# Substitutions in a minibinder against an SRPBCC family protein

The starting design was a 79-residue minibinder that laid two helices against an SRPBCC family protein from Hyphomicrobiales. All structures, and every gain, loss or tie described here, were computed rather than measured.

Target sequence: MSYDGVFLDNSTVRFERLLPGPIERVWNYLTKSEYLETWLAGAKGDWRPGGEITLAFTFSAQDECGDSSCKGVIQDYDPPRLLSYNWTELDPAGKAKPASIVRFELSPEGDEVRLVLTHRKLAADEMPGFGAGWDSHLHYLAARLGGEPVKTFSEVFQPALKHYATLAKQ

Starting binder sequence: GRKTEDEYFDELLELMSEISKLIKRVKREKKMSEEDLIAAMMRYMPLLKMMVKADTPDEMEEIEEMMKEMIEELKEILE

Predicted starting complex, target first:
């Protein structure tokens, strides 16, 4: 399995994937809680510019420690093409980390949908984890859209973390 | 020769997975207070950052020792 995440700089990770269409279905997987929980996180909040959302990462952590969450404020919301929100996590002691920004761009490509995911303003020491995390979660997204079985999150995430940790040392 | 970077990293990944499972079990079985769980997580998260940054066998061995010590402590709490 090749890993396609790119570190554009010390603070930005980017992915590009072709996903089964139609684009409105992929959009629902990015914005509706019943779909988000199958590949990324339990989700709630207001999906509109300026709306507050909360993501609870219990799906991927069922077999891992990680009752973590992020809070976000929707910045771009142009269905079905563009979604972005800031990404604020708390460490275990409750200290807020500096906010980062994730952006999802969708475009139709025949019967498929091209997704570009960019996560910027990451701390340098967060890059391997976010690279591995997004690579793993995007694998789950593609599998859910295609109706395919998936390995456990640990089986997907551990090799991805090795790859992105190595990439970050270059 | 020596262990490859892949072999070192694979060992650390296995220890990382074990710590994660033990913390989940301690939480599920209510063997720690919420305060003690936070302290365990505050100890564990820096080890993960150290693992991804480690460049030398000495660094990796140091992280391995810390992870094994944490595993022993968590197992003692469960038994």
């Amino acid at each position: 399995m090749s890993y396609d995440g790119v570190f554009l700089d010390n603070s930005t990770v980017r992915f590009e994937r072709l996903l089964p269409g139609p684009i409105e279905r992929v959009w629902n997987y990015l914005t509706k809680s019943e779909y988000l929980e199958t590949w990324l996180a339990g989700a709630k909040g207001d999906w509109r510019p300026g709306g507050e959302i909360t993501l609870a990462f219990t799906f991927s952590a069922q077999d891992e420690c990680g009752d973590s969450s992020c809070k976000g404020v929707i910045q771009d919301y142009d269905p079905p093409r563009l979604l972005s929100y800031n990404w604020t996590e708390l460490d275990p002691a409750g200290k807020a980390k500096p906010a980062s920004i994730v952006r999802f761009e969708l475009s139709p490509e025949g019967d498929e949908v091209r997704l570009v995911l960019t996560h910027r303003k990451l701390a340098a020491d967060e890059m391997p984890g976010f690279g591995a995390g997004w690579d793993s979660h995007l694998h789950y997204l593609a599998a859910r859209l295609g109706g395919e079985p998936v390995k456990t999150f640990s089986e997907v995430f551990q090799p991805a973390l090795k790859h992105y940790a190595t990439l970050a040392k270059q | 020769g020596r262990k490859t970077e892949d072999e070192y990293f694979d060992e650390l990944l296995e220890l990382m997975s074990e710590i994660s499972k033990l913390i989940k079990r301690v939480k599920r079985e209510k063997k720690m207070s919420e305060e003690d769980l936070i302290a365990a997580m505050m100890r564990y998260m820096p080890l993960l950052k150290m693992m991804v940054k480690a460049d030398t066998p000495d660094e990796m061995e140091e992280i391995e020792e810390m992870m094994k010590e944490m595993i022993e402590e968590l197992k003692e709490i469960l038994e």

On binder helix 1, F9, L13 and M16 rested against the target helix bearing Q158, L161, K162 and A165, while I23 and K24 reached target C65. Binder helix 2 covered the target loop around P92 with I38, M41, M42 and M45, and set V52 among target P128, L161 and A165. Salt bridges joined binder D10, K27 and K49 to target K162, D67 and D125, respectively.

## Step 1: M to Q at position 51, V to A at 52, A to V at 54

Binder M51 grazed target L161 and K169, V52 sat among target P128, L161 and A165, and A54 made a backbone hydrogen bond to target K169. According to the prediction, these substitutions made the binder much worse at holding the target. No reliable pose emerged. Alanine may have underfilled the nonpolar site at 52, though that change was not isolated.

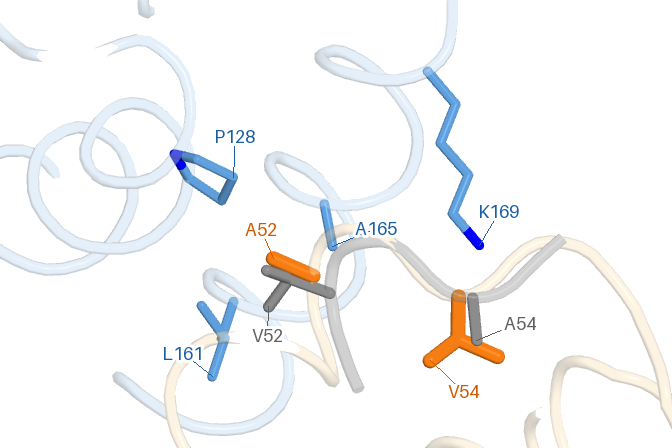
V to A at 52 and A to V at 54 near target P128, L161, A165 and K169, with old side chains gray, new ones orange and target residues blue. In every panel, a dashed line is a polar contact in that particular model; the text goes by what most predictions agree on, which may be fewer bonds.

## Step 2: K to R at position 27, M to W at 42, K to R at 49, V to D at 52

Binder K27 and K49 paired with target D67 and D125, M42 lay on target D91, P92 and A93, and V52 occupied its nonpolar site. The model indicated severely impaired binding. The binder could not be placed with confidence. Both arginines preserved charge, so burying aspartate or adding bulky tryptophan seemed likelier causes.

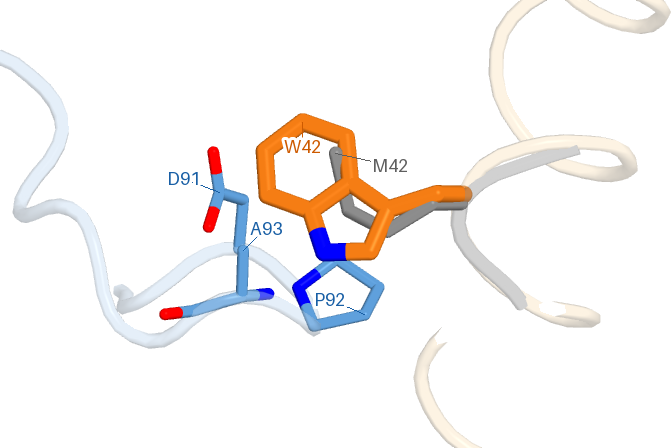
M to W at 42 beside target D91, P92 and A93, with the variant overlaid on the earlier pose.

## Step 3: D to E at position 6, S to N at 20, K to Y at 27, M to K at 41

Binder D6 and S20 brushed target K162 and C65, respectively, K27 paired with target D67, and M41 contacted target C65 and P92. The predicted affinity trailed that of the best design so far. The docking was uncertain, but lysine at 41 plausibly suited its nonpolar neighbors poorly, and tyrosine at 27 could not form a salt bridge.

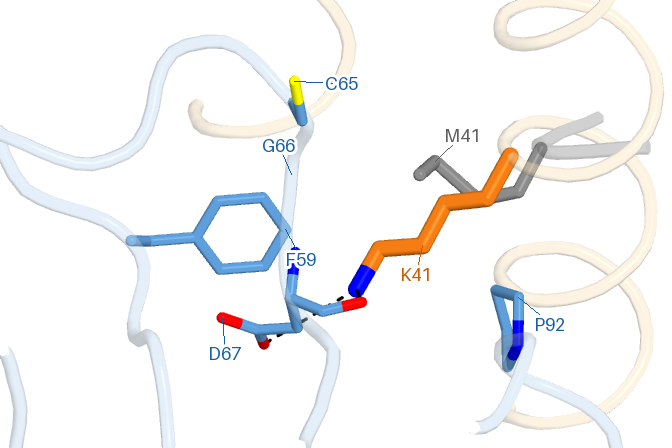
M to K at 41 with target F59, C65, G66, D67 and P92.

## Step 4: L to H at position 13, K to Y at 24, K to R at 49

Binder L13 leaned on target Q158, K24 lay along target D63, E64 and C65, and K49 paired with target D125. The prediction had this variant holding the target far less well. It had no trustworthy pose. Removing a positive charge beside two target acids may have contributed.

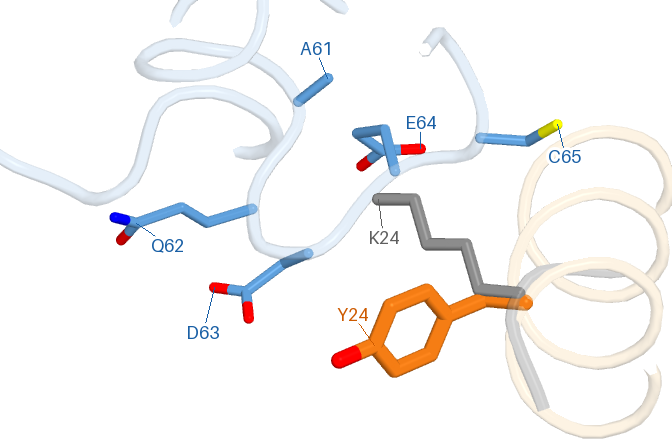
K to Y at 24 beside target A61 through C65, with the variant superimposed on the earlier pose.

## Step 5: L to A at position 13, S to E at 17, S to G at 20, V to T at 52

Binder L13 met target Q158, S17 skimmed target S154 and Q158, S20 skimmed target C65, and V52 contacted target P128, L161 and A165. Modelled binding was strongly impaired, with no dependable placement. Glycine tends to destabilize helices, making position 20 one suspect. The starting design remained the best so far.

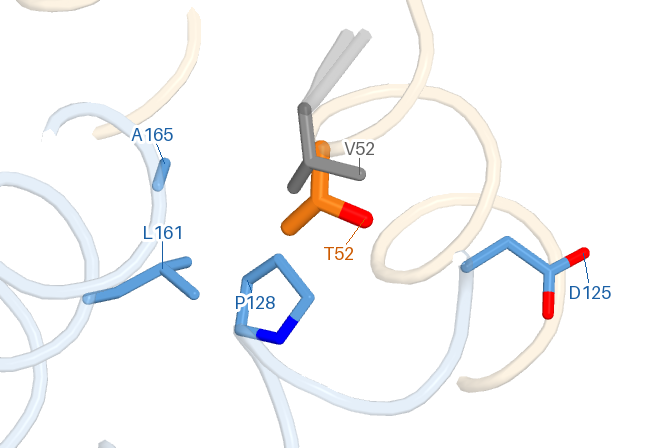
V to T at 52 with target D125, P128, L161 and A165.

## Step 6: K to A at position 53

Binder K53 rested against target D125 without a salt bridge. The computed affinity with alanine exceeded that of the best design so far, and the substitution was carried forward.

A53 only grazed target K169. Elsewhere, binder S20 met target E64, and binder K24 exchanged its contact with target C65 for a hydrogen bond to the target Q62 backbone. Removing a long, flexible side chain may have let the binder settle differently.

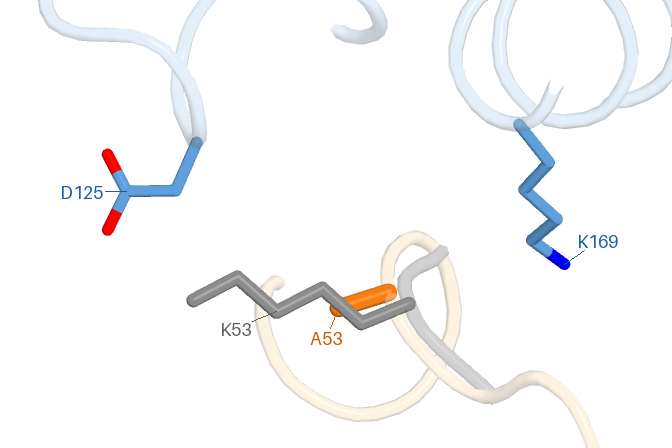
K to A at 53 with target D125 and K169.

## Step 7: E to I at position 11, S to E at 17, Y to R at 44, V to T at 52

Binder E11 had no lasting target contact, S17 brushed target Q158, Y44 lay on target C65, and V52 sat in its nonpolar site. According to the prediction, the binder became better at holding the target, and all four substitutions were kept.

E17 hydrogen-bonded to target S154, perhaps helped by its longer reach. T52, shaped like valine, retained the old contacts, while I11 and R44 made no steady ones. Binder F9 and L48 gained packing against target L161. E17 and T52 had also appeared in step 5, so that loss probably depended on their companions or background.

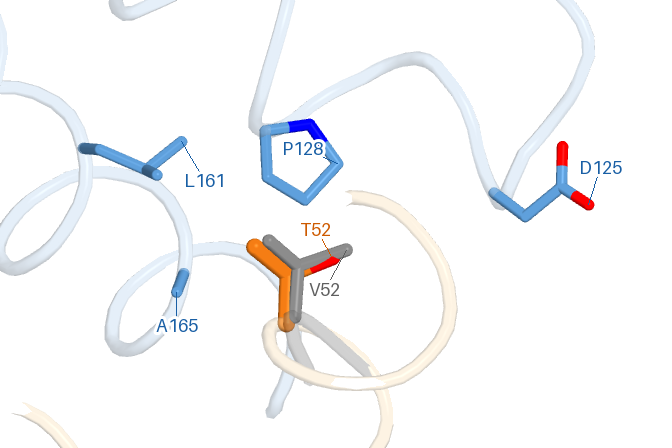
V to T at 52 among target D125, P128, L161 and A165.

## Step 8: L to F at position 13, K to R at 24, K to V at 49, A to R at 54

Binder L13 touched target Q158, K24 touched target E64 and C65, K49 formed salt bridges with target D125 and E126, and the A54 backbone bonded to target K169. The model pointed to greatly impaired binding and offered no firm pose. Valine could not pair with the acids, and arginine at 54 may have been repelled by target K169.

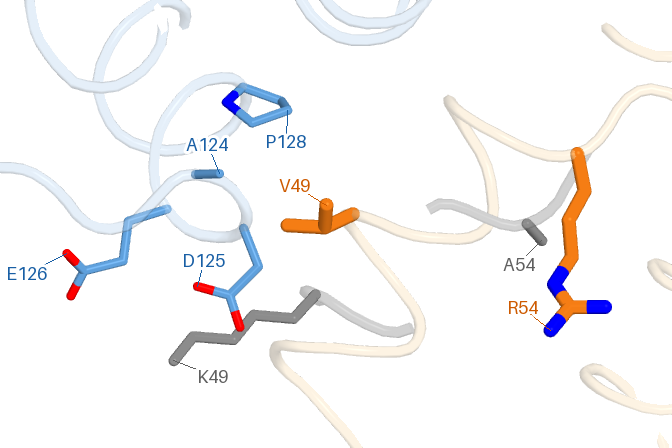
K to V at 49 and A to R at 54 with target A124, D125, E126 and P128.

## Step 9: F to R at position 9, R to K at 44, L to M at 48

Binder F9 covered target L161, K162 and A165, R44 had no steady partner, and L48 contacted target F157 and L161. The expected affinity fell far below that of the best design so far. The binding geometry was unresolved. Replacing an aromatic ring with a positive charge beside target K162 was the most drastic change, and a plausible cause.

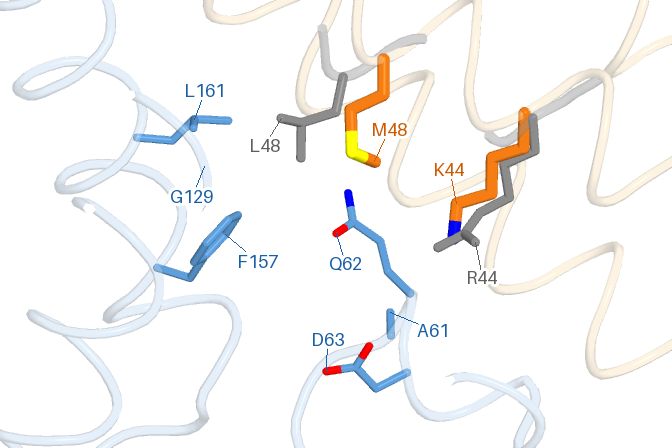
L to M at 48 and R to K at 44 near target Q62, G129, F157 and L161, with the variant overlaid on the earlier pose.

## Step 10: M to Y at position 42, P to K at 46, L to F at 48, D to S at 55

Binder M42 lay on target D91 and P92, and L48 on target F157 and L161. Binder P46 had no steady contact, and D55 grazed target K169. The binder was predicted to hold the target better, and this became the best design so far.

Y42 hydrogen-bonded to target D91 and covered P92 and A93 as well. F48 lay against target G129 and L161, where glycine's lack of a side chain may leave room for a ring. K46 and S55 added no contacts, although removing proline could have steadied helix 2. Their separate contributions were unknown.

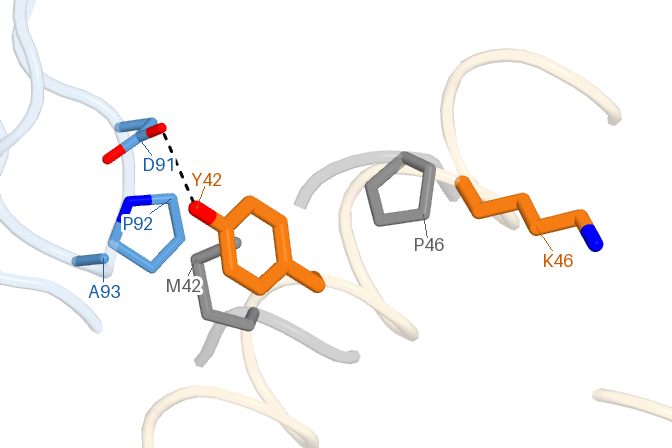
M to Y at 42 and P to K at 46 with target D91, P92 and A93.

## Step 11: M to I at position 16

Binder M16 no longer touched the target consistently. Modelled binding was essentially unaltered, and methionine stayed. I16 also lacked a steady contact, which probably explained the tolerance. The salt bridge from binder K27 to target D67 disappeared without evident cost.

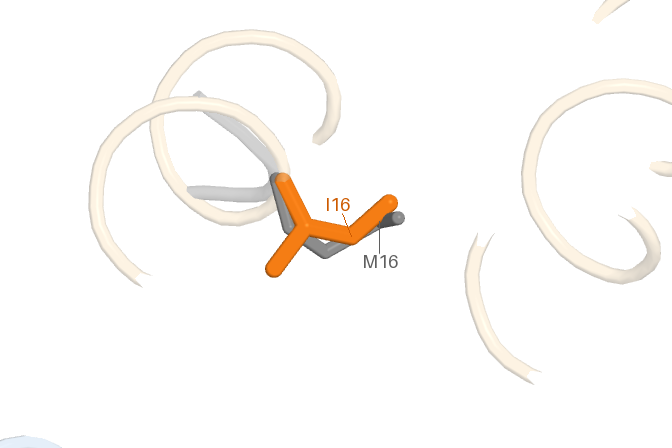
M to I at 16, with no target residue near enough to draw.

## Step 12: F to Q at position 9, E to D at 17, R to D at 44

Binder F9 covered target L161, K162 and A165, E17 now hydrogen-bonded to target Q158, and R44 skimmed target A61, Q62 and C65. The predicted affinity trailed far behind the best design so far, without a credible pose. As in step 9, losing the ring at 9 was a likely contributor, though both aspartates could also have mattered.

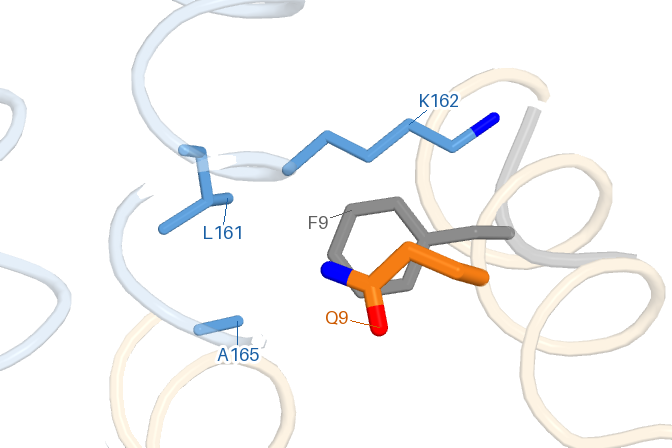
F to Q at 9 with target L161, K162 and A165.

## Step 13: F to W at position 48

Binder F48 rested on target G129 and L161. According to the prediction, tryptophan made the binder much worse at holding the target. W48 touched target F157 and L161 but not G129. Binder T52 lost target L161, and binder K27 lost its salt bridge. The larger ring probably fitted poorly and disturbed neighboring packing.

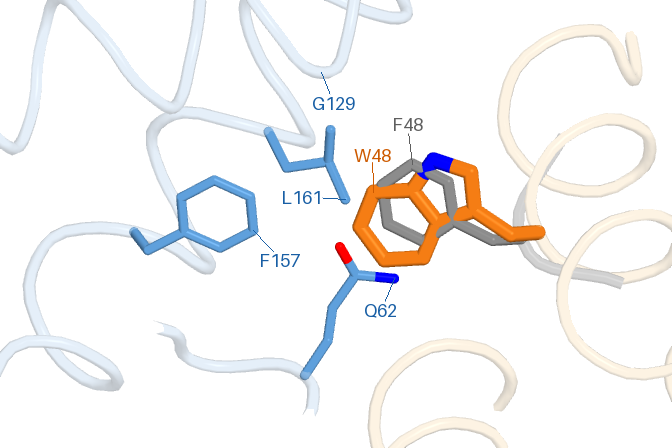
F to W at 48 with target Q62, G129, F157 and L161.

## Step 14: F to M at position 9, E to N at 17, K to Q at 24, F to I at 48

Binder F9 and F48 both contacted target L161, E17 bonded to target Q158, and K24 formed a salt bridge with target E64. The model reported sharply impaired binding.

The pose shifted. M9 kept only target K162, I48 kept only target L161, N17 bonded to target S154, and Q24 touched target E64 without charge pairing. Binder M41 and M45 left target P92. Losing both rings and a salt bridge probably loosened the fit.

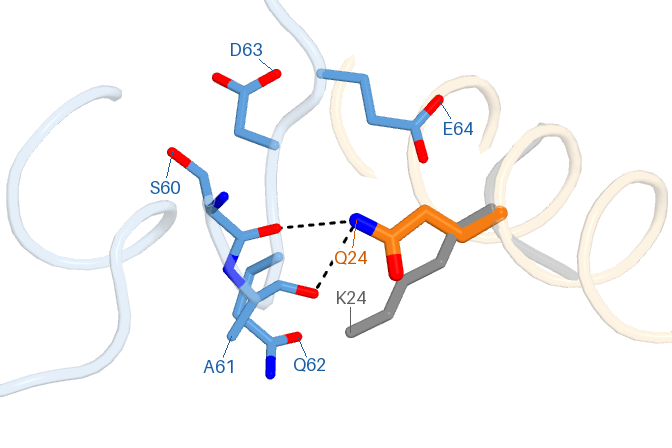
K to Q at 24 beside target S60 through E64, with the old binder overlaid on the new pose.

## Step 15: I to F at position 38

Binder I38 lay against target P92 and A93. The computed affinity with phenylalanine fell short of the best design so far. F38 retained only target P92, which binder M41 and M45 both lost, and binder D6 lost a salt bridge to target K162. The ring may have held helix 2 away from the target loop.

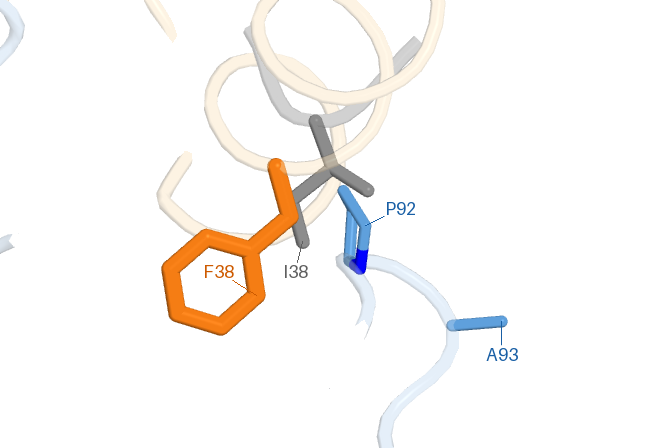
I to F at 38 with target P92 and A93.

## Step 16: T to S at position 52

Binder T52 contacted target P128, L161 and A165. Serine was predicted to leave the binder far worse at holding the target. S52 reached only target P128. Threonine's extra methyl group apparently filled the site, consistent with valine also fitting there and with the loss that accompanied alanine in step 1.

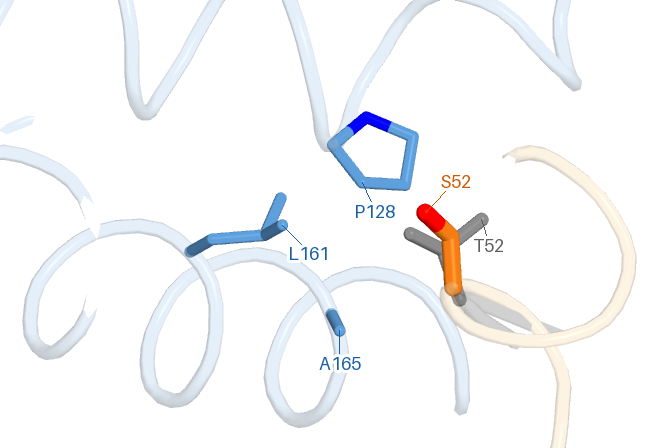
T to S at 52 with target P128, L161 and A165.

## Step 17: S to F at position 20, I to E at 23, R to A at 44, F to Y at 48

Binder S20 and R44 lightly touched the target around A61 and C65, I23 rested on target C65, and F48 lay on target G129 and L161. Modelled binding was heavily impaired, and no convincing pose was found. Crowding at 20, a charge at 23 or a buried hydroxyl at 48 could each have contributed.

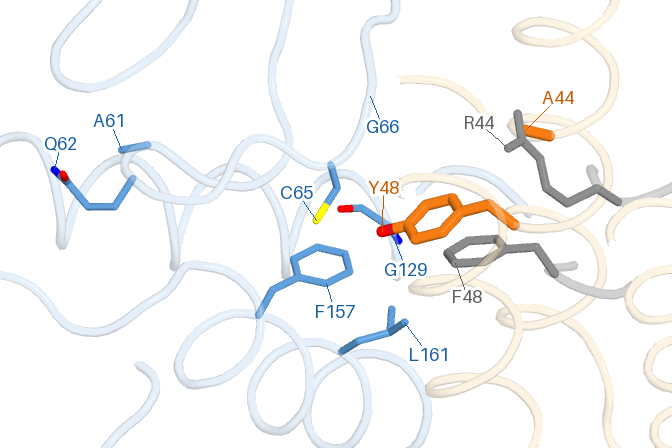
F to Y at 48 and R to A at 44 near target A61, C65, G129, F157 and L161.

## Step 18: L to A at position 13, M to L at 41, M to E at 45

Binder L13 leaned on target Q158, while M41 and M45 both contacted target P92. The predicted affinity exceeded that of the best design so far, and all three substitutions were kept.

A13 still touched target Q158, L41 spanned target C65, G66 and P92, and E45 formed a salt bridge with target K97. Broader packing and the new charge pair were plausible reasons, but neither was isolated. Alanine at 13, also present in step 5, was evidently tolerated here.

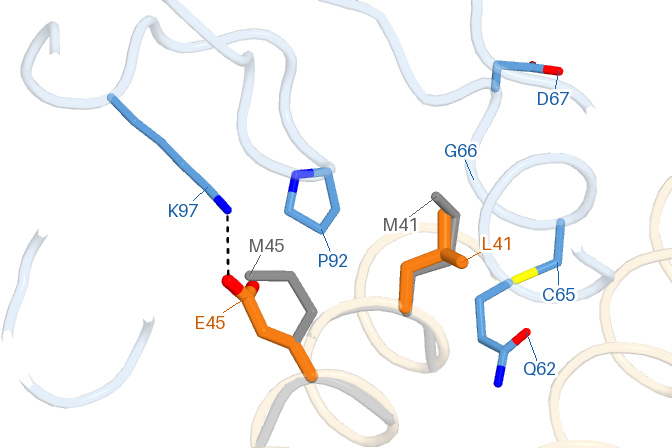
M to L at 41 and M to E at 45 with target Q62, C65, G66, D67, P92 and K97.

## The final design

The best design overall combined steps 6, 7, 10 and 18. It was predicted to bind far better than the start, with a confidently modelled interface.

Final binder sequence: GRKTEDEYFDILAELMEEISKLIKRVKREKKMSEEDLIAALYRREKLFKMMTAASTPDEMEEIEEMMKEMIEELKEILE

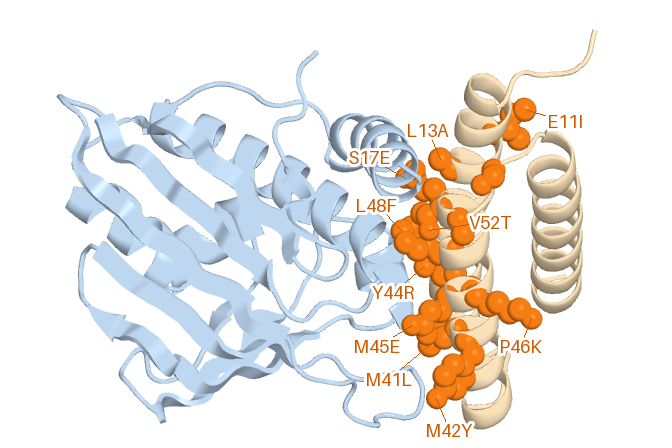
The final complex, with the target pale blue, the binder pale orange and side chains that differ from the start as orange spheres.

## What this target wants from a binder

The predictions favored well-fitted packing around target L161: phenylalanine at binder positions 9 and 48, and a small branched residue, threonine or valine, at 52. At the target's P92 loop they favored binder I38, L41 and Y42, whose side chain could both pack and hydrogen-bond to target D91.

Around these patches, the favored design had complementary charges. Binder acids at 6 and 10 faced target K162, and one at 45 faced target K97. Binder lysines at 24, 27 and 49 met target E64, D67 and D125, respectively. Binder E17 hydrogen-bonded to target S154 and Q158, and binder S20 and I23 lay against target C65.

Single substitutions gave the firmest guidance. On the binder, the predictions favored alanine over lysine at 53, and disfavored phenylalanine at 38, tryptophan at 48 and serine at 52. Less certainly, because other changes came with them, they argued against giving up the ring at 9 or placing charges at 23, 41 or 52.